Student: A cysteine sits on one helix of this target, a HicB-like antitoxin domain from Sulfurimonas. Here is the target sequence: MCIMRNKKGNILKYVAFVFQDEDEFTAVVPDISGCIASDDTEEEACEAVLDAVELCLEDEELPRANTLEYFTDEVLNKLGLPLNASKYIVDVEDEGYNSYGAKLLS

The binder is a nanobody, numbered sequentially like the target, and it starts as: QVQLVESGGGLVQPGGSLRLSCAASRSAVFLLNVGWYRQAPGKERESVASHLLVRDPEYADSVKGRFTISRDNAKNTVYLQMNSLKPEDTAVYYCTTLVSPRRGESWGQGTQVTVSS

A model of the two together, with the target as the first chain:
Amino acid sequence: MCIMRNKKGNILKYVAFVFQDEDEFTAVVPDISGCIASDDTEEEACEAVLDAVELCLEDEELPRANTLEYFTDEVLNKLGLPLNASKYIVDVEDEGYNSYGAKLLS
Amino acid sequence: QVQLVESGGGLVQPGGSLRLSCAASRSAVFLLNVGWYRQAPGKERESVASHLLVRDPEYADSVKGRFTISRDNAKNTVYLQMNSLKPEDTAVYYCTTLVSPRRGESWGQGTQVTVSS
């Protein structure tokens, strides 16, 4: 039997970075493949990246979540992320059947 | 919208080398999740290499040890270094960035690589 967890048991925390790029804001969740979104404001970019998280994870197993301590200045430089990017925590909950909900925490 | 431009293709003899470039019209962060694909005449497009920067690069078995991805963030560019080229490597090469479904997947126009005596 596959492991079918109730919703209470599966919360992972991913780091999201949000920064201004010219006239737009870009949000990135480095640990989730393809999870990059841009919009006109920081708030809109945050909303867009939460949608991206849910879509990128649909029907997927949760990837390993690195903690804030992993994202040193050296790692950010390697990723091409500005050192002054705003940092957010994205809670990912298992909603069953490989469906996930995402919420942004400060 | 990010735009991608491939370059660096050409005609080369077997055993030769080429370096392909994939330049993004925007921040190099849009190249964090790059995929390289190729399509030979009469064949389906196939994955050649991919790099998710928090993970190790992955390569198709047919190119392992010969092809290498690298990156220059200051130039918003990812490179595919292709060494020990074989006639079987002849194809149009495309890069793509794995962006969120809301923005869609971005592909370049492709660059022709021909390996022939």

Tutor: The structures and binding changes we discuss are computed, not measured. Each round mutates the template, our best binder so far.

Student: Briefly, what does Leu98→Phe in CDR3 do to binding?

Tutor: No effect is predicted. Neither version docks convincingly, so we keep the starting template.

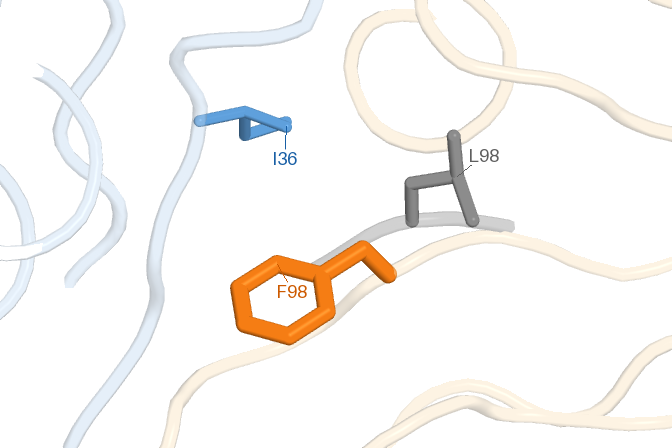
Leu98→Phe near target Ile36, with the old side chain overlaid in gray, the new in orange and the target in blue. Each close-up shows one of several predicted models, with close polar atoms joined by dashes; a bond that most other predictions lack is treated as absent in the text.

Student: Does Phe30→Asp in CDR1 favour or disfavour binding?

Tutor: The model disfavours it. A hydrophobic ring becomes a small acid, perhaps unwelcome to an acidic target, but no reliable pose confirms this.

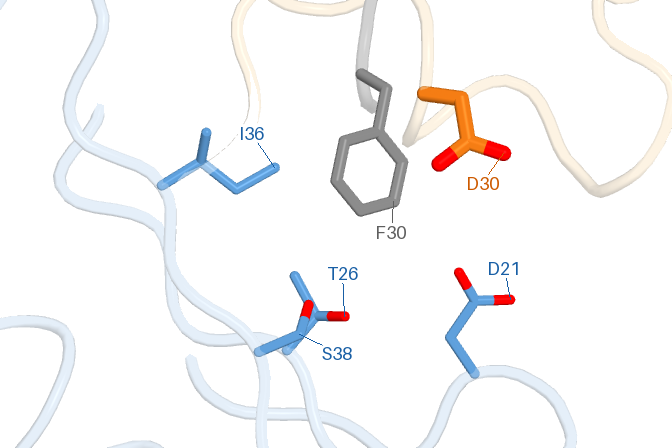
Phe30→Asp near target Asp21, Thr26 and Ile36.

Student: After Arg55→Trp in CDR2, how well does the nanobody bind?

Tutor: Probably about as well as before. Trading charge for aromatic bulk leaves its placement uncertain.

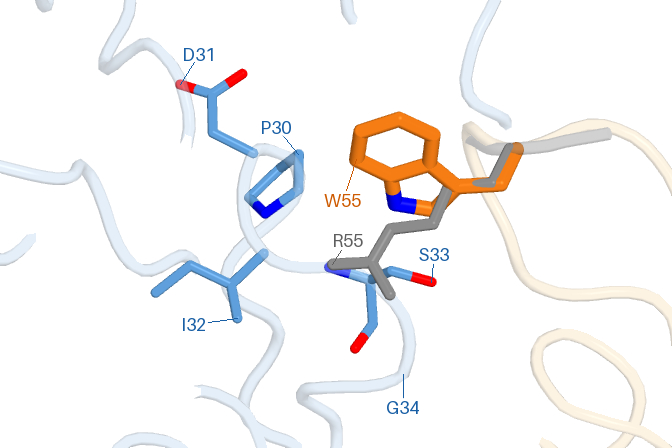
Arg55→Trp near target Pro30, Asp31 and Ser33.

Student: And Pro101→Met in CDR3?

Tutor: It impairs predicted binding. Removing proline may loosen the loop, though there are no trustworthy contacts to compare.

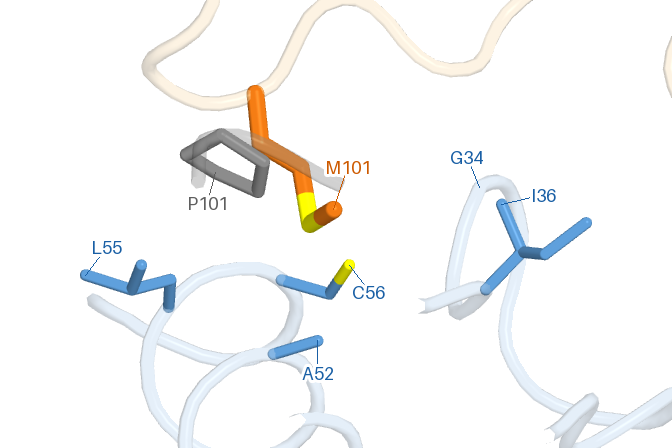
Pro101→Met near target Ala52, Leu55 and Cys56.

Student: Comment on Arg103→Tyr, also in CDR3.

Tutor: The prediction leans neither way, and the nanobody still lacks a settled position.

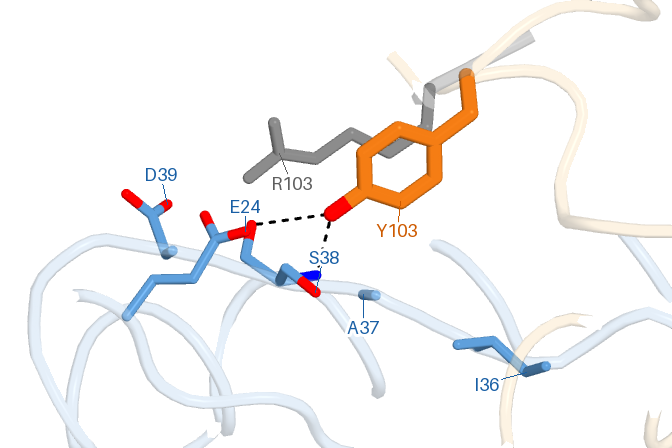
Arg103→Tyr near target Glu24, Ser38 and Asp39.

Student: How well does it bind after Asn33→Leu in CDR1?

Tutor: Probably less well. A polar amide becomes a hydrocarbon, but with docking unresolved, the cause is unclear.

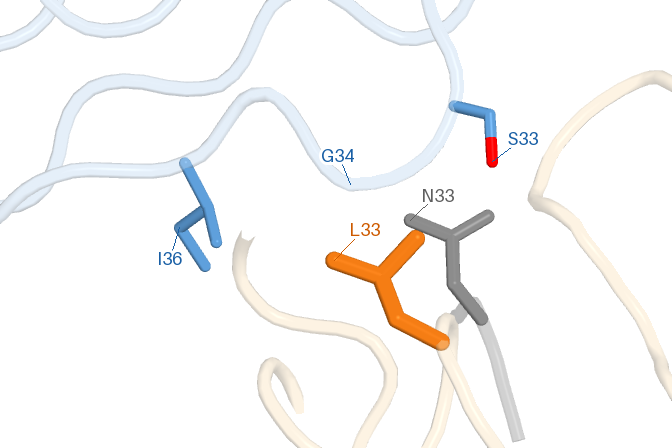
Asn33→Leu near target Ser33, Gly34 and Ile36.

Student: What about Ser27→Val in the same loop?

Tutor: Predicted binding suffers. Valine removes a hydroxyl and adds branching, but again no dependable interface explains the loss.

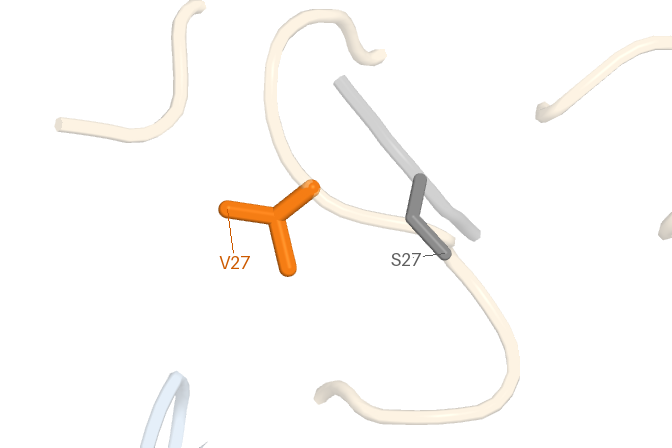
Ser27→Val, with no target residue close enough to draw.

Student: Is Phe30→Trp favourable or unfavourable?

Tutor: Neither, as modelled. The pose stays uncertain, although another aromatic seems better tolerated than aspartate. We still have the original template.

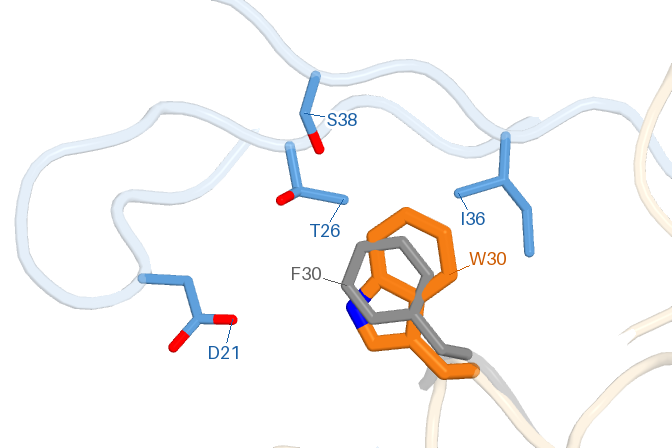
Phe30→Trp near target Asp21, Thr26 and Ile36.

Student: How does binding stand after Leu52→Glu in CDR2?

Tutor: It is probably better. A credible pose emerges, with the glutamate hydrogen-bonding to Ser33 in a target loop. A carboxylate can accept a hydrogen bond where leucine cannot, which may help anchor CDR2. This becomes the template.

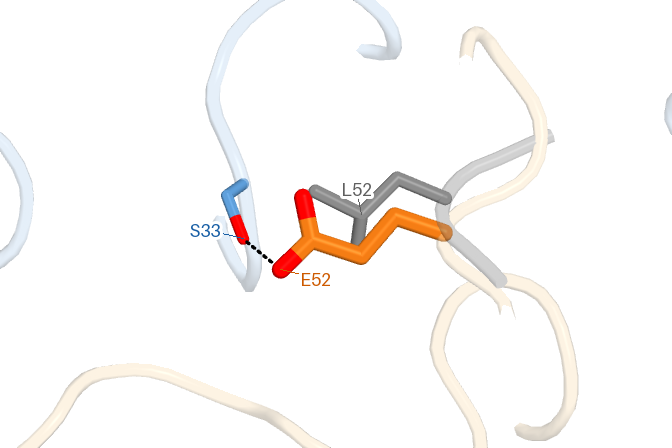
Leu52→Glu beside target Ser33.

Student: What does Glu105→Leu in CDR3 do?

Tutor: It improves predicted binding, and we keep it. Neither side chain has a lasting contact with the target. However, binder Leu98 now rests on target Gly34, and binder Pro101 on the target's helical Ala52 and Leu55. The benefit looks indirect, perhaps through repositioning CDR3.

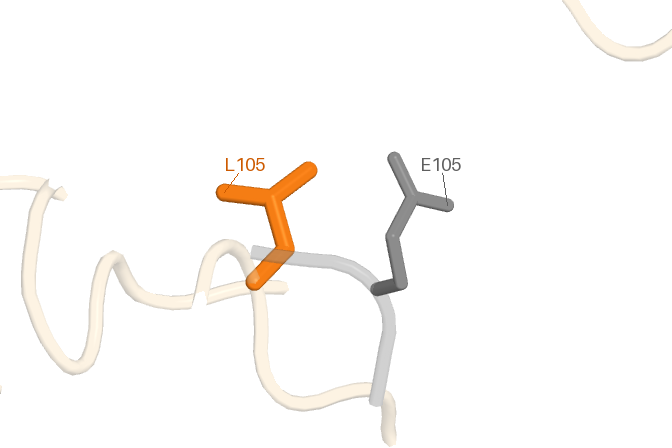
Glu105→Leu, with no target residue close enough to draw.

Student: Comment on the reversal, Glu52→Leu.

Tutor: It disfavours binding in the model. Leucine still lies against target Ser33, but the hydrogen bond is gone. That suggests the polar interaction matters beyond simply filling space. Glutamate stays.

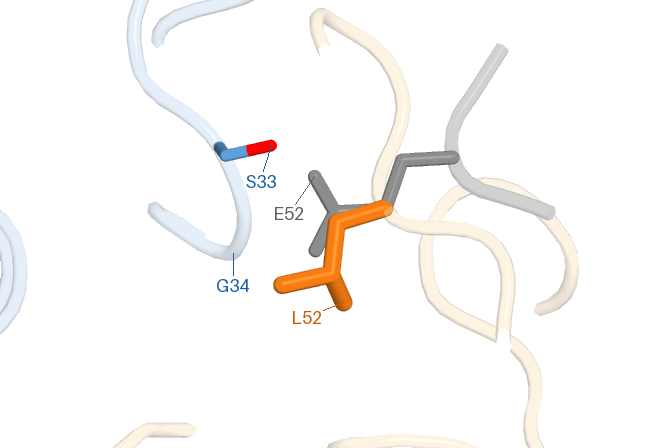
Glu52→Leu beside target Ser33 and Gly34.

Student: After Arg103→Gln, how well does it bind?

Tutor: Probably much as before. Arginine only grazes target Ser38, and glutamine finds no regular partner. Binder Ala28 gains a backbone hydrogen bond to target Asp21, while binder Val29 leaves target Phe19 and binder Asn73 loses its bond to target Lys78. These shifts may cancel out, and the template stands.

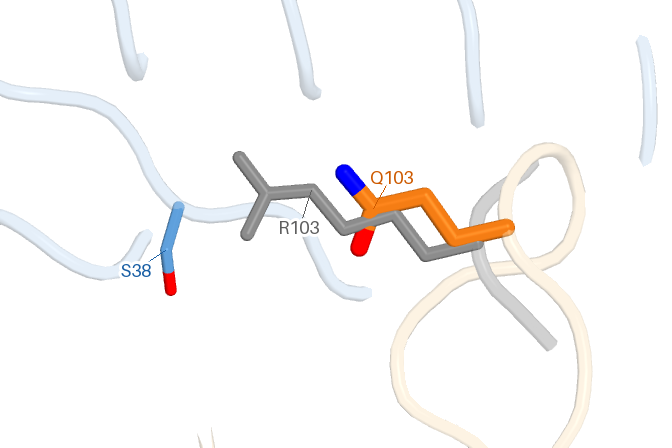
Arg103→Gln near target Ser38.

Student: And Ala28→Gly in CDR1?

Tutor: Predicted binding improves. Alanine brushes target Gly80, whereas glycine lies lightly against target Asp21 and Glu22. Binder Phe30 replaces Val29 on target Phe19, and also meets target Asp21 through packing and a backbone hydrogen bond. Glycine's flexibility plausibly lets the loop settle this way. It joins the template.

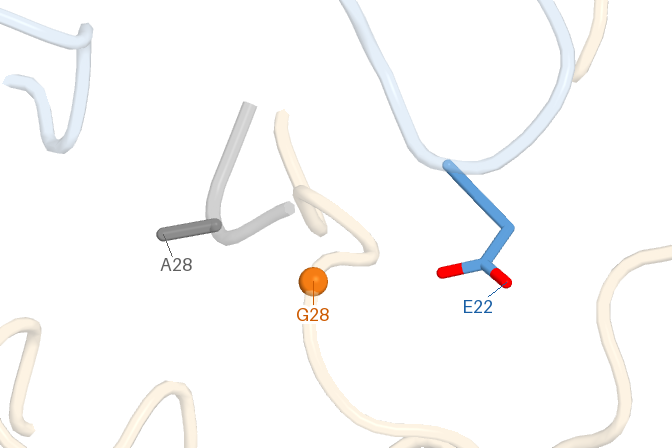
Ala28→Gly near target Glu22.

Student: Does Val54→Leu in CDR2 help or hinder?

Tutor: It is predicted to help. Valine touches target Pro30 and Leu79, and leucine keeps both while reaching Asp31, Tyr70 and Phe71. The longer side chain seems to fill this largely hydrophobic pocket better, although binder Glu52 and Leu53 give up some packing. We carry it forward.

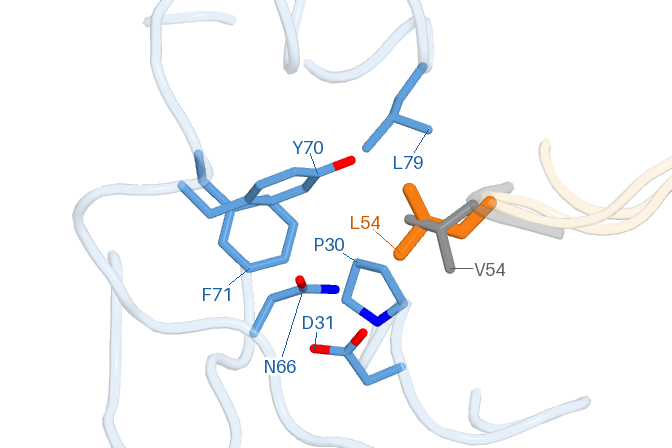
Val54→Leu among target Pro30, Tyr70, Phe71 and Leu79.

Student: How well does it bind with Arg55→Asn?

Tutor: Probably less well. Arginine hydrogen-bonds to the backbone of target Pro30 and Asp31 and leans on Ser33. Asparagine holds none of these, presumably because it is too short. The earlier neutral result with tryptophan comes from a template without a clear pose, so it says little about these bonds.

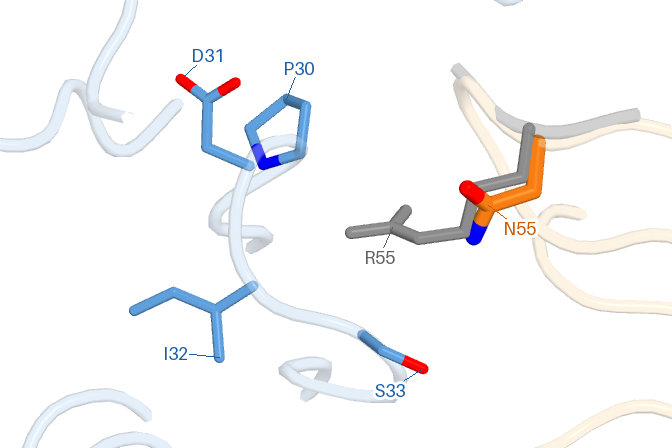
Arg55→Asn near target Pro30, Asp31 and Ser33.

Student: Briefly, Pro101→Ser?

Tutor: It greatly impairs predicted binding. Proline nestles against the target helix at Ala52, Leu55 and Cys56. Serine instead touches target Ile36 and hydrogen-bonds to the Ser38 backbone. Despite some new contacts nearby, binder Asn33, Leu54 and Leu98 all lose packing. Since methionine also does poorly, proline's compact, rigid ring may matter more than hydrophobicity alone.

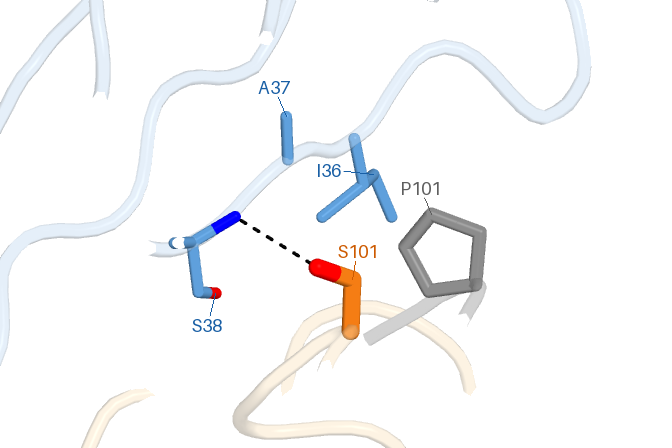
Pro101→Ser near target Ile36, Ala37 and Ser38.

Student: Comment on Leu32→Ile in CDR1.

Tutor: The model disfavours it. Both isomers pack against the target's strand residues Val28 and Ile36. Yet binder Gly28 and Val29 lose hold of target Glu22, and binder Phe30 loses its hydrogen bond to target Asp21. Branching closer to the backbone may shift the loop.

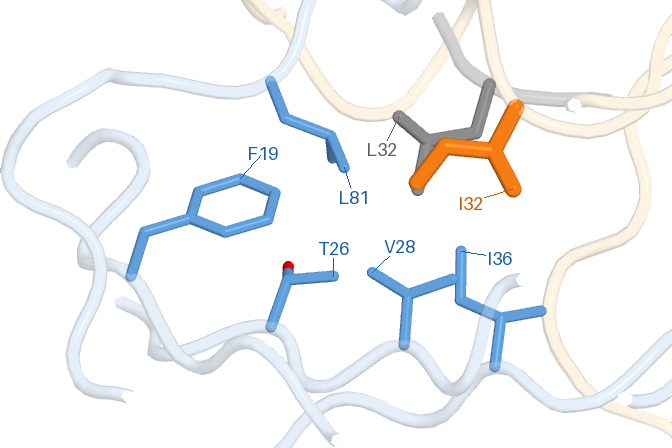
Leu32→Ile beside target Val28 and Ile36.

Student: How does binding look after Ser100→Pro in CDR3?

Tutor: Probably far weaker, and the pose is no longer reliable. Serine only skims target Ile36 and Ala37, so its contacts hardly explain this. A second proline beside binder Pro101 may force an unsuitable loop shape.

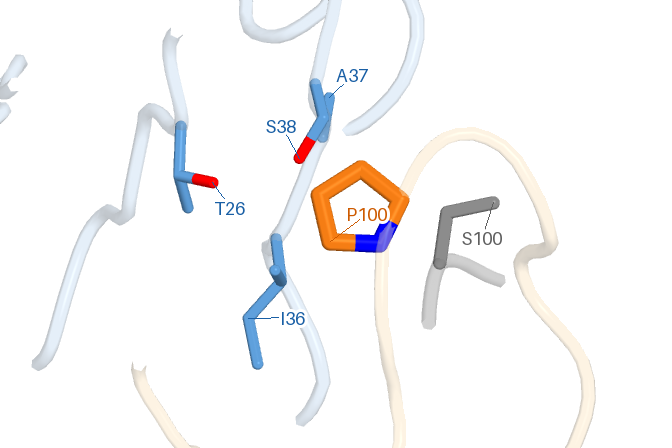
Ser100→Pro laid onto the template's pose, near target Ile36 and Ala37.

Student: And Leu32→Pro?

Tutor: It impairs predicted binding. Proline keeps target Ile36 but misses Val28. Binder Gly28 and Val29 again release target Glu22, while binder Phe30 trades packing on target Asp21 for Gly80 and Leu81. As with isoleucine, the loop appears displaced.

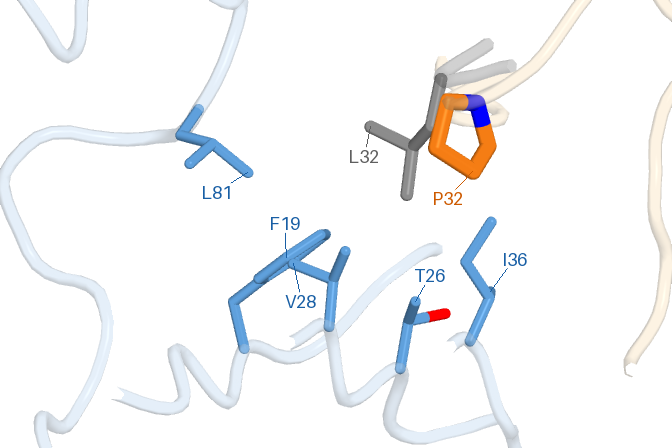
Leu32→Pro near target Val28 and Ile36.

Student: Which design comes out best overall?

Tutor: The one with Ala28→Gly + Leu52→Glu + Val54→Leu + Glu105→Leu. It has a confident modelled interface and is predicted to bind far better than the start: QVQLVESGGGLVQPGGSLRLSCAASRSGVFLLNVGWYRQAPGKERESVASHELLRDPEYADSVKGRFTISRDNAKNTVYLQMNSLKPEDTAVYYCTTLVSPRRGLSWGQGTQVTVSS

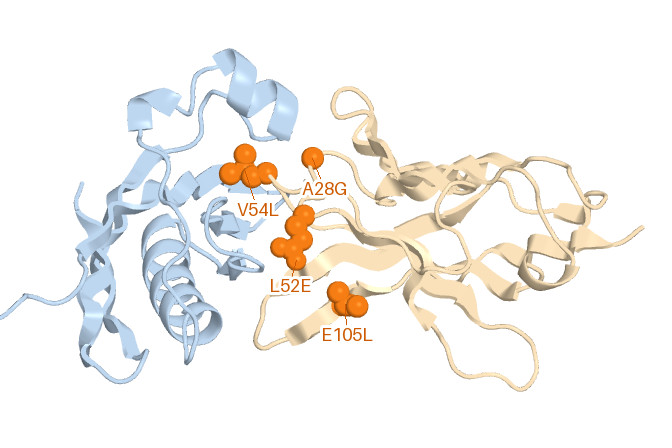
The final complex, with the target pale blue, the binder pale orange and the mutated side chains as orange spheres.

Student: So what does this target want from a binder?

Tutor: The predictions favour hydrophobic packing from all three loops, supported by well-placed polar bonds.

In CDR1, they favour a flexible Gly28, whose backbone bonds to target Glu22, an aromatic Phe30 against target Phe19, Asp21 and Pro82, and Leu32 on target Val28 and Ile36. In CDR2, they favour an acceptor, Glu52, for target Ser33, the longer hydrophobe Leu54 for the pocket by target Tyr70 and Phe71, and Arg55 reaching the target backbone. In CDR3, they favour Pro101 against the helix carrying target Cys56, with Leu105 helping indirectly.

Binder Arg26 and Arg102 also form modelled salt bridges with target Glu22 and Asp51, respectively, though neither is tested by mutation.

The predictions argue against aspartate at binder position 30, leucine at 52, shortening Arg55, and making Ser27 or Asn33 hydrophobic. Above all, they discourage changes likely to disturb the fit of the loops: replacing Leu32 or Pro101, or putting proline at position 100.